Interviewer: What chemical problem does this site pose for a binder?

Designer: It is a patchwork. Acidic side chains lie close to basic ones, stretches of loop expose their backbone, and only a few greasy patches offer themselves for burial. A binder has to match charge, satisfy polar groups and still find something to pack against. One caution: every structure and outcome we discuss is a computer prediction, and no binding has been measured.

Interviewer: Here are the two chains, each numbered sequentially from its first residue, so the nanobody numbers follow no antibody scheme.
Target, acylphosphatase from a Poribacteria bacterium: MVVAFDVRVSGRVQGVGYRYYARACADTAGVAGYVRNVPNGMVEAVIVGSAEACDEMLRALRKGPLGGRVDDVTAHRLSPPPRYDDFRVTY
Starting design, a nanobody: QVQLVESGGGLVQAEGSLRLSCLVSGDTLDAIAMGWYRQAPGKQREFVARIWRSGSTYYADSVRGRFTISKDNSKKTLYLQMGSLQPEDTAVYYCRLNGGSTYWGQGTQVTVSS

Predicted starting complex, target first:
């Protein structure tokens, strides 16, 4: 069953390559969706895939790139799961 | 039920080429992406290449420029064209489909001799 999550990441996560780190992680885990910076300093993502692939992606998002610091990751299930055909960095 | 069957592996000399195929059967309406992974003896399975439902592709750094992933929807087949093969490319290569579930093939052995 395809599942989806709305994900918010706080910390020092903007301007540190987080979005491109997230894209690489999504490519390796095989989840679709997007990642973007939001005005409040957080990173927002939507991830869509199998439960296993989404778990892999969430673990990677909690780790983050070497140049940043991840303070918190929250994830909320989206129902119905939105449709995406790849994973993109948006602005 | 989705089934994935890899073929095209074998023994090849360094700098040689092989094309792997992955035949897909079953219902793939919820498929989002397909990819290739490999596992060398004594190592963890590693990502090789991804092709998305959109047609976009992504490659591991170790194979970028040497390998090309593609698919033929009419034949329900995913391909991996491998060029400039080196002994470190020796591994069992697995096809993966990501959708509502994750599916793996049985793997096909690629051995690159020096």
């Amino acid at each position: 069953m395809v599942v989806a999550f709305d994900v918010r990441v706080s910390g020092r996560v903007q301007g540190v390559g987080y979005r491109y780190y997230a894209r690489a992680c999504a490519d390796t885990a095989g989840v679709a969706g997007y990642v973007r910076n939001v005005p409040n300093g957080m990173v927002e993502a939507v991830i869509v895939g199998s439960a296993e692939a989404c778990d892999e992606m969430l673990r990677a998002l909690r780790k983050g790139p070497l140049g940043g610091r991840v303070d918190d990751v929250t994830a909320h299930r989206l129902s119905p799961p939105p449709r995406y055909d790849d994973f993109r960095v948006t602005y | 039920q989705v089934q994935l069957v890899e073929s095209g592996g074998g023994l090849v000399q360094a700098e040689g080429s092989l094309r792997l195929s992955c035949l897909v059967s079953g219902d793939t309406l919820d498929a989002i992406a397909m990819g290739w992974y490999r596992q060398a003896p004594g190592k963890q399975r590693e990502f090789v290449a991804r092709i998305w439902r959109s047609g976009s592709t992504y490659y591991a750094d170790s194979v970028r420029g040497r390998f090309t992933i593609s698919k033929d929807n009419s034949k329900k087949t995913l391909y991996l064209q491998m060029g400039s093969l080196q002994p470190e490319d020796t591994a069992v290569y697995y096809c993966r489909l990501n959708g509502g579930s994750t599916y793996w093939g049985q793997g096909t052995q690629v051995t690159v001799s020096s």

Interviewer: The starting design is the first working design. Take I to T at position 32, in CDR1. What happens?

Designer: Predicted affinity stays about the same, so the working design keeps I32. The isoleucine packs on target V2 and V48. Threonine loses that packing and makes only slight contact with G30, Y84 and D85. The model seems to treat this greasy contact as dispensable, though the contacts don't say what compensates.

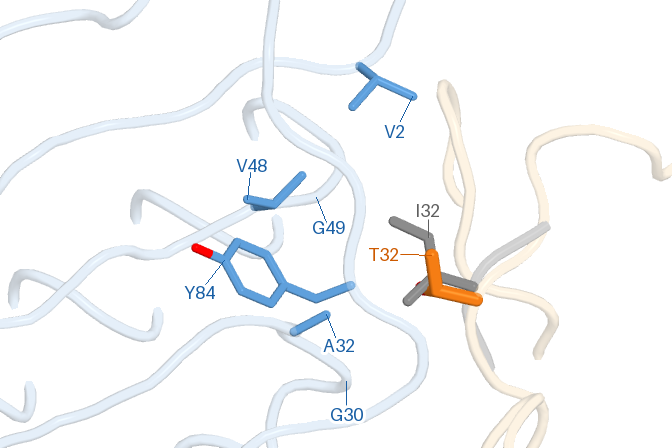
I to T at position 32, with the old side chain gray, the new one orange and target residues including V2, G30 and V48 blue. Each close-up shows one of several predicted models, with close polar atoms joined by dashes; only those that persist from model to model count as bonds in the text.

Interviewer: And N to I at position 98, in CDR3?

Designer: This variant is predicted to weaken binding, and N98 stays. The asparagine packs on target G30, while the isoleucine has no reliable modelled position, so its contacts can't be read. One inference is that a purely greasy side chain suits this exposed loop less well than a polar one.

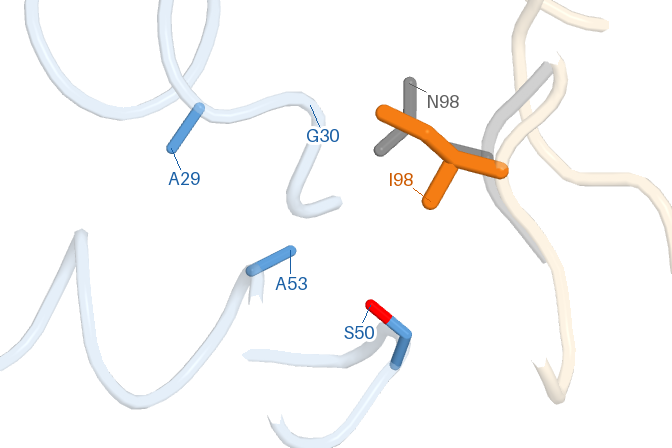
N to I at position 98, near target residues A29, G30, S50 and A53.

Interviewer: Also in CDR3, T to I at position 102?

Designer: It outperforms the working design in silico, so I102 is carried forward. T102 hydrogen-bonds to target S50; I102 gives that up and packs against E52 instead. Nearby, binder R96 now hydrogen-bonds to the backbone of A29, and N98 to the backbone of G30. The larger greasy surface probably helps, but those neighbouring gains may contribute too.

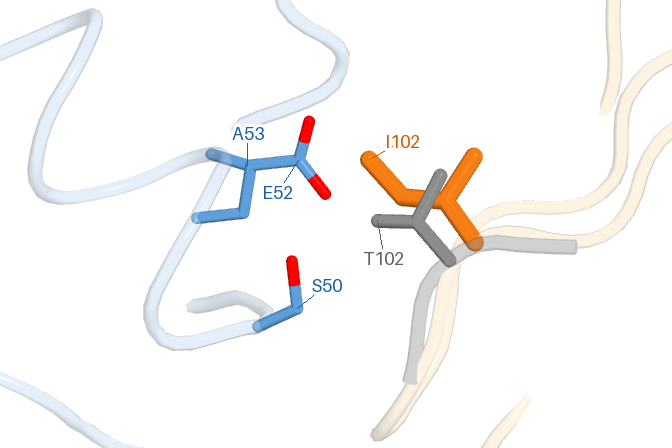
T to I at position 102, beside target residues S50, E52 and A53.

Interviewer: Two substitutions together now: Y to I at position 58, in CDR2, and N to H at position 98.

Designer: The pair is expected to reduce affinity by a wide margin, and neither is kept. In the working design, Y58 packs on target D27, while N98 packs on G30 and hydrogen-bonds to the backbone of A29 and G30. Neither replacement has a trustworthy modelled position. Because they arrive together, the loss can't be assigned to one of them.

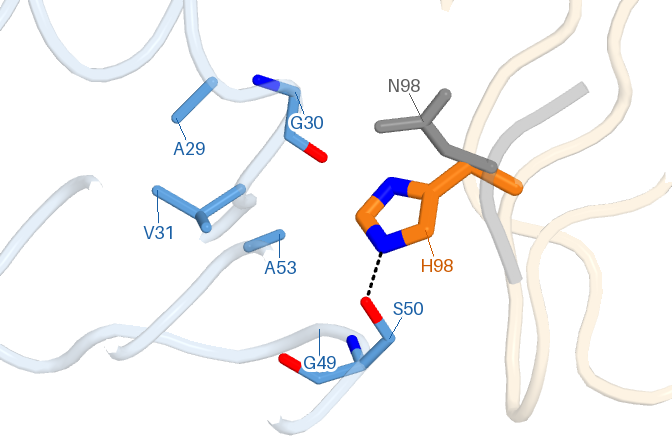
N to H at position 98, one of the variant's two substitutions, near target residues A29, G30 and S50.

Interviewer: What about R to D at position 50, in CDR2?

Designer: Predicted affinity decreases sharply, so R50 remains. That arginine packs on G30 and reaches the backbone of D27 and T28 with hydrogen bonds. No dependable pose exists for the aspartate, but it would bring a negative charge towards the acidic D27, and repulsion is a reasonable inference.

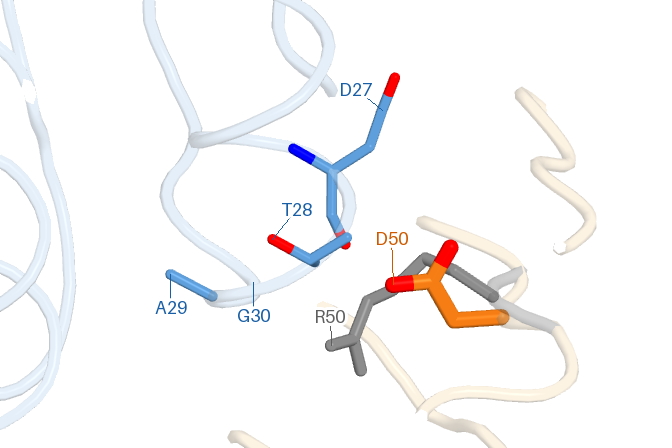
R to D at position 50, laid onto the earlier design's pose near target residues D27, T28, A29 and G30.

Interviewer: Back to position 102, with I to F.

Designer: The phenylalanine variant underperforms in silico, and I102 stays. F102 does pack on E52 and also touches A53. Elsewhere, though, binder F47 loses its packing on T28, and N98 loses its hydrogen bond to the A29 backbone. The bulkier ring may disturb its neighbours, which would explain why more local contact brings no benefit.

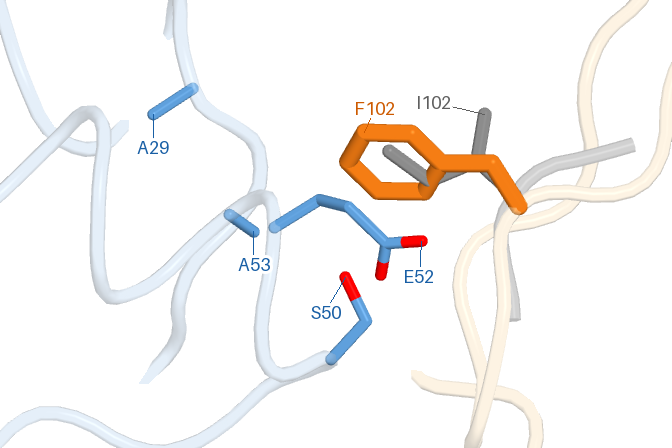
I to F at position 102, with target residues A29, S50, E52 and A53.

Interviewer: At position 50, R to K keeps the positive charge. How does it fare?

Designer: It is predicted to weaken binding, so the arginine is retained. R50's contacts with D27, T28 and G30 have no readable counterpart, since the lysine can't be placed with confidence. Positive charge alone evidently doesn't preserve the prediction; arginine's broader hydrogen-bonding group may matter.

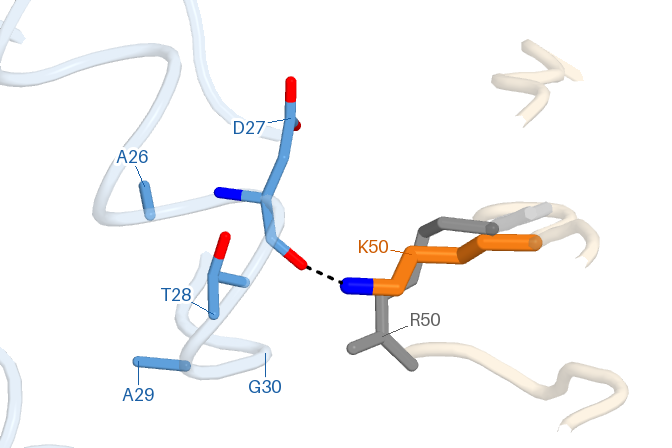
R to K at position 50, near target residues D27, T28 and G30.

Interviewer: R to H at the same position?

Designer: Histidine is expected to reduce affinity, and the working design doesn't change. Again the new side chain lacks a reliable pose. It is shorter than arginine, so it may not reach the T28 and D27 backbone in the same way, but that is only an inference.

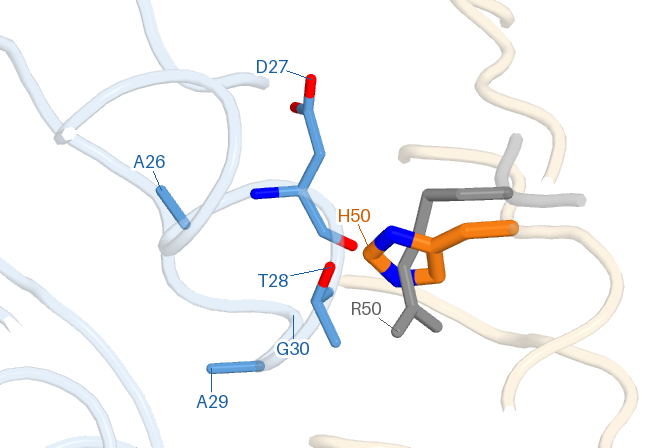
R to H at position 50, near target residues A26, D27, T28 and G30.

Interviewer: And R to Y at position 50?

Designer: Predicted affinity drops by a large amount, leaving R50 in place. Tyrosine brings an aromatic ring but no positive charge, and the model doesn't settle on a position for it. An aromatic ring doesn't seem to be an adequate stand-in for arginine's polar contacts here.

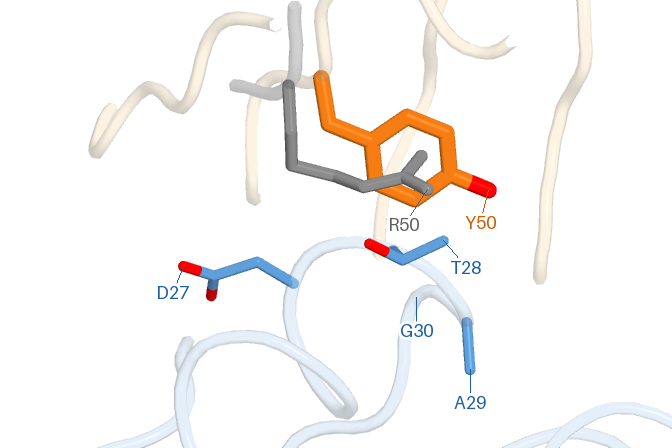
R to Y at position 50, near target residues D27, T28, A29 and G30.

Interviewer: Next door in CDR2, W to H at position 52?

Designer: The variant falls far behind the working design in silico, so W52 stays. The tryptophan covers a broad area: A26, D27, G30, V31, A32, D86 and F87, with a hydrogen bond to D27 as well. Histidine has no confidently modelled contacts. It is smaller and more polar, so it probably can't replace that much packing surface.

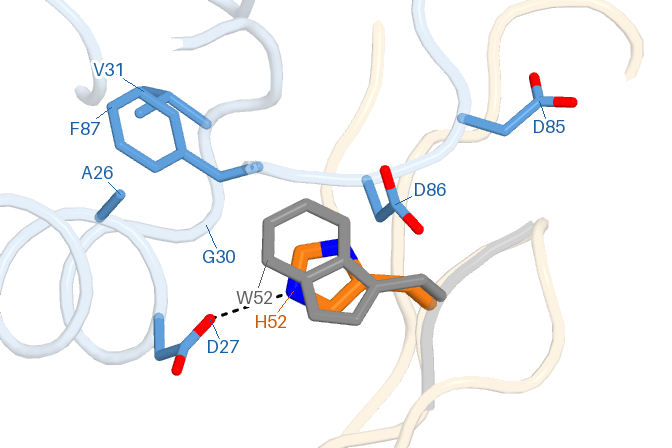
W to H at position 52, among target residues D27, V31, D86 and F87.

Interviewer: Y to R at position 58?

Designer: This one is predicted to strengthen binding greatly, and R58 joins I102 in the working design. Y58 only packs on D27, whereas R58 packs on D27 and forms a salt bridge with it. It also sits near R23, a like charge, yet the attraction to D27 appears to outweigh that. Other contacts shift too: F47 packs on D27 and R96 pairs with E56, while D30 lets go of V2.

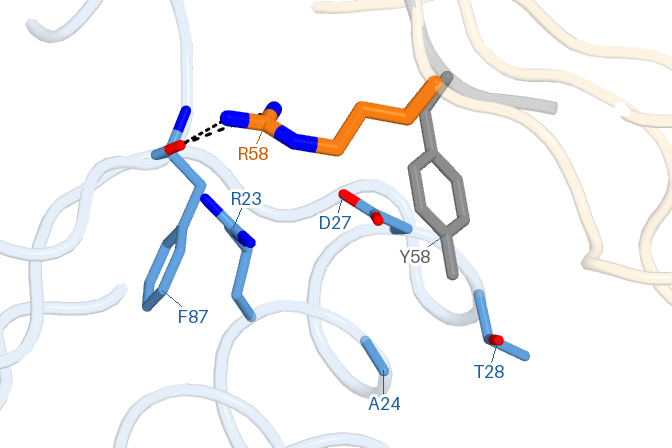
Y to R at position 58, between target residues R23 and D27.

Interviewer: Position 32 once more, this time I to N.

Designer: Asparagine is expected to reduce affinity severely, so I32 is kept. Its packing on V2 and V48 gives way to faint contacts around G30 and G49, and binder R53 loses a hydrogen bond to the Y84 backbone. Lost packing can't be the whole story, because threonine gave it up at no predicted cost. Asparagine's stronger polarity may be the difference.

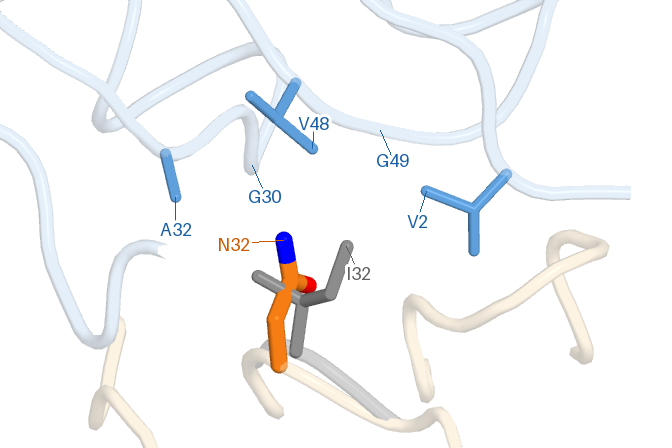
I to N at position 32, near target residues V2, G30, V48 and G49.

Interviewer: L to S at position 29, also in CDR1?

Designer: Predicted affinity is essentially unchanged, and L29 stays. Neither the leucine nor the serine makes a steady contact with the target, which fits the flat result.

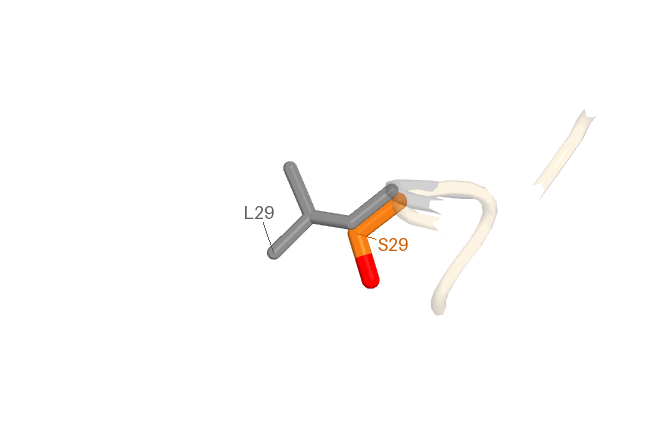
L to S at position 29, with no target residue close enough to be drawn.

Interviewer: Another pair: S to A at position 54, in CDR2, with R to K at position 96, in CDR3.

Designer: Together they are predicted to weaken binding greatly, so both are dropped. S54 hydrogen-bonds to D86 and to the backbone of D85; A54 merely packs on D85. K96 keeps hydrogen bonds to the backbone of T28 and A29 but loses R96's salt bridge with E56. Losing polar contacts is a plausible cause, but this variant can't divide the blame.

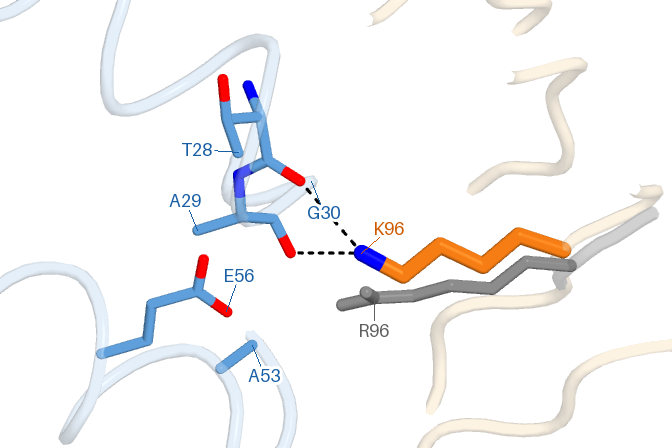
R to K at position 96, one of the variant's two substitutions, near target residues T28, A29 and E56.

Interviewer: What does R to Q at position 96 do by itself?

Designer: It leaves predicted affinity about level, and R96 is retained. Q96 has no steady contact, so the E56 salt bridge and the A29 hydrogen bond both vanish, and N98 loses its contacts with G30. D30 regains packing on V2, but the contacts don't really explain such a small effect. This makes the E56 salt bridge look dispensable, though it doesn't test lysine.

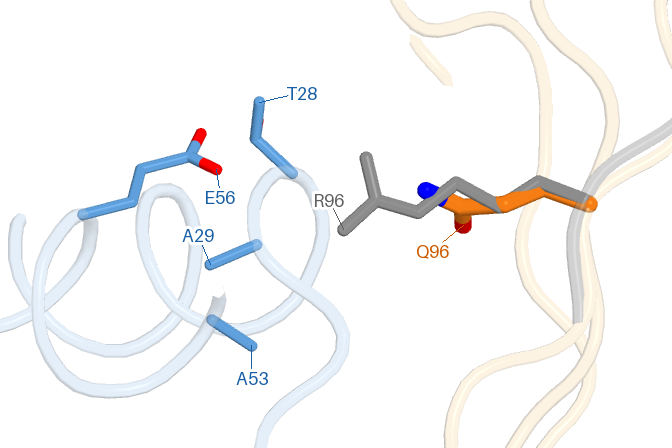
R to Q at position 96, near target residues A29, A53 and E56.

Interviewer: And S to D at position 54 alone?

Designer: Predicted affinity falls steeply, so the serine remains. D54 still packs on D85, but its negative charge now lies close to both D85 and D86, and the hydrogen bonds there are lost. Charge repulsion is the likely reason. W52 and R53 also lose some of their contacts.

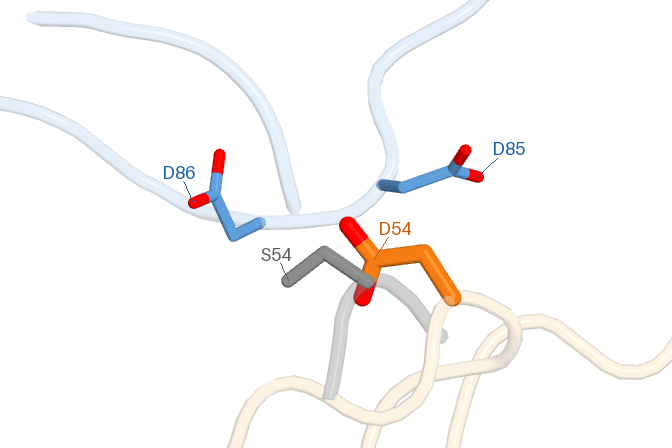
S to D at position 54, facing target residues D85 and D86.

Interviewer: Two CDR2 substitutions: R to L at position 50 and S to L at position 56.

Designer: The pair outperforms the working design in silico, so L50 and L56 are both carried forward. L50 swaps R50's backbone hydrogen bonds for packing on D27, and L56 swaps a hydrogen bond with D86 for packing on it. Added greasy contact may help, but neither leucine is tested alone, so the credit stays shared.

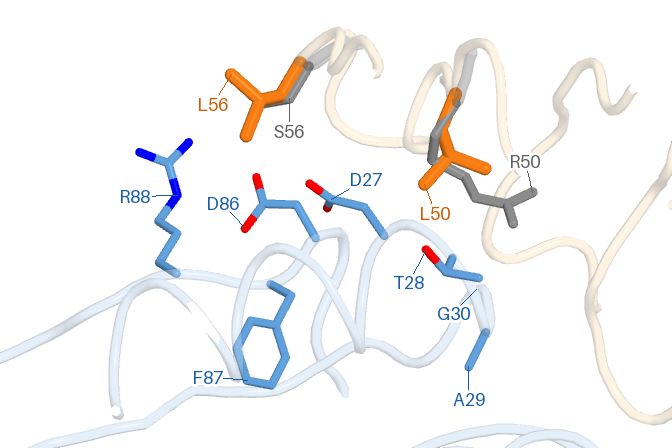
R to L at position 50 and S to L at position 56, near target residues D27, T28 and D86.

Interviewer: Now R to Y at position 58 together with G to Y at position 100, in CDR3.

Designer: The combination is expected to reduce affinity drastically, and neither is adopted. Y58 keeps packing on D27 but loses the salt bridge and the contacts with R23 and F87. Y100 keeps its backbone hydrogen bond with M1 and adds packing there. The lost charge pairing fits the earlier gain from R58, but a cost from Y100 can't be excluded.

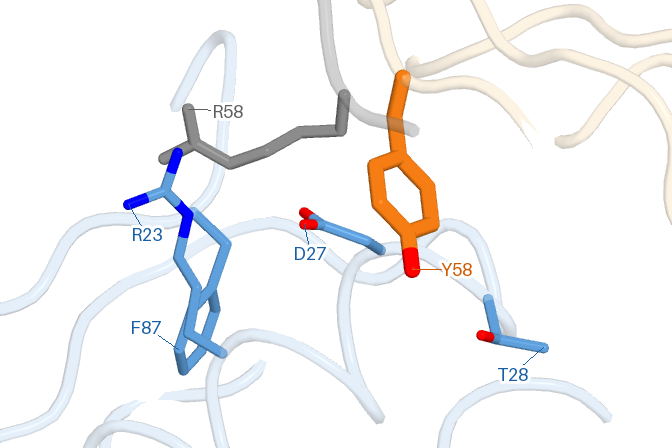
R to Y at position 58, one of the variant's two substitutions, near target residues R23, D27 and F87.

Interviewer: Where does that leave the best design?

Designer: It is the working design with L50, L56, R58 and I102, predicted to bind far more strongly than the start.
Final design: QVQLVESGGGLVQAEGSLRLSCLVSGDTLDAIAMGWYRQAPGKQREFVALIWRSGLTRYADSVRGRFTISKDNSKKTLYLQMGSLQPEDTAVYYCRLNGGSIYWGQGTQVTVSS

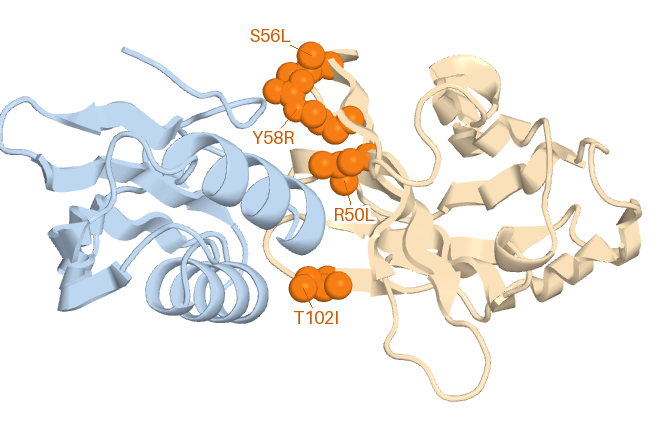
The whole final complex, with the target pale blue, the binder pale orange and the side chains that differ from the start shown as orange spheres.

Interviewer: So what does this target want from a binder?

Designer: The predictions favor arginine at position 58, where its positive charge can pair with D27, and a broad aromatic, tryptophan, at 52 across the G30 to F87 surface. At 54 they favor a small polar serine beside D85 and D86; an acid there is strongly disfavored. At 102, a mid-sized greasy isoleucine does better than threonine or phenylalanine. Asparagine is the safest choice at 98, though histidine was only seen alongside another substitution.

Position 50 needs more caution. Aspartate, lysine, histidine and tyrosine all look worse than arginine, while leucine looks good only in company with L56. At 32, isoleucine and threonine are tolerated but asparagine is not. Positions 29 and 96 seem more forgiving, at least to serine and glutamine respectively. Above all, avoid placing negative charge against the target's acidic patches, and don't assume that more contacts mean a better prediction.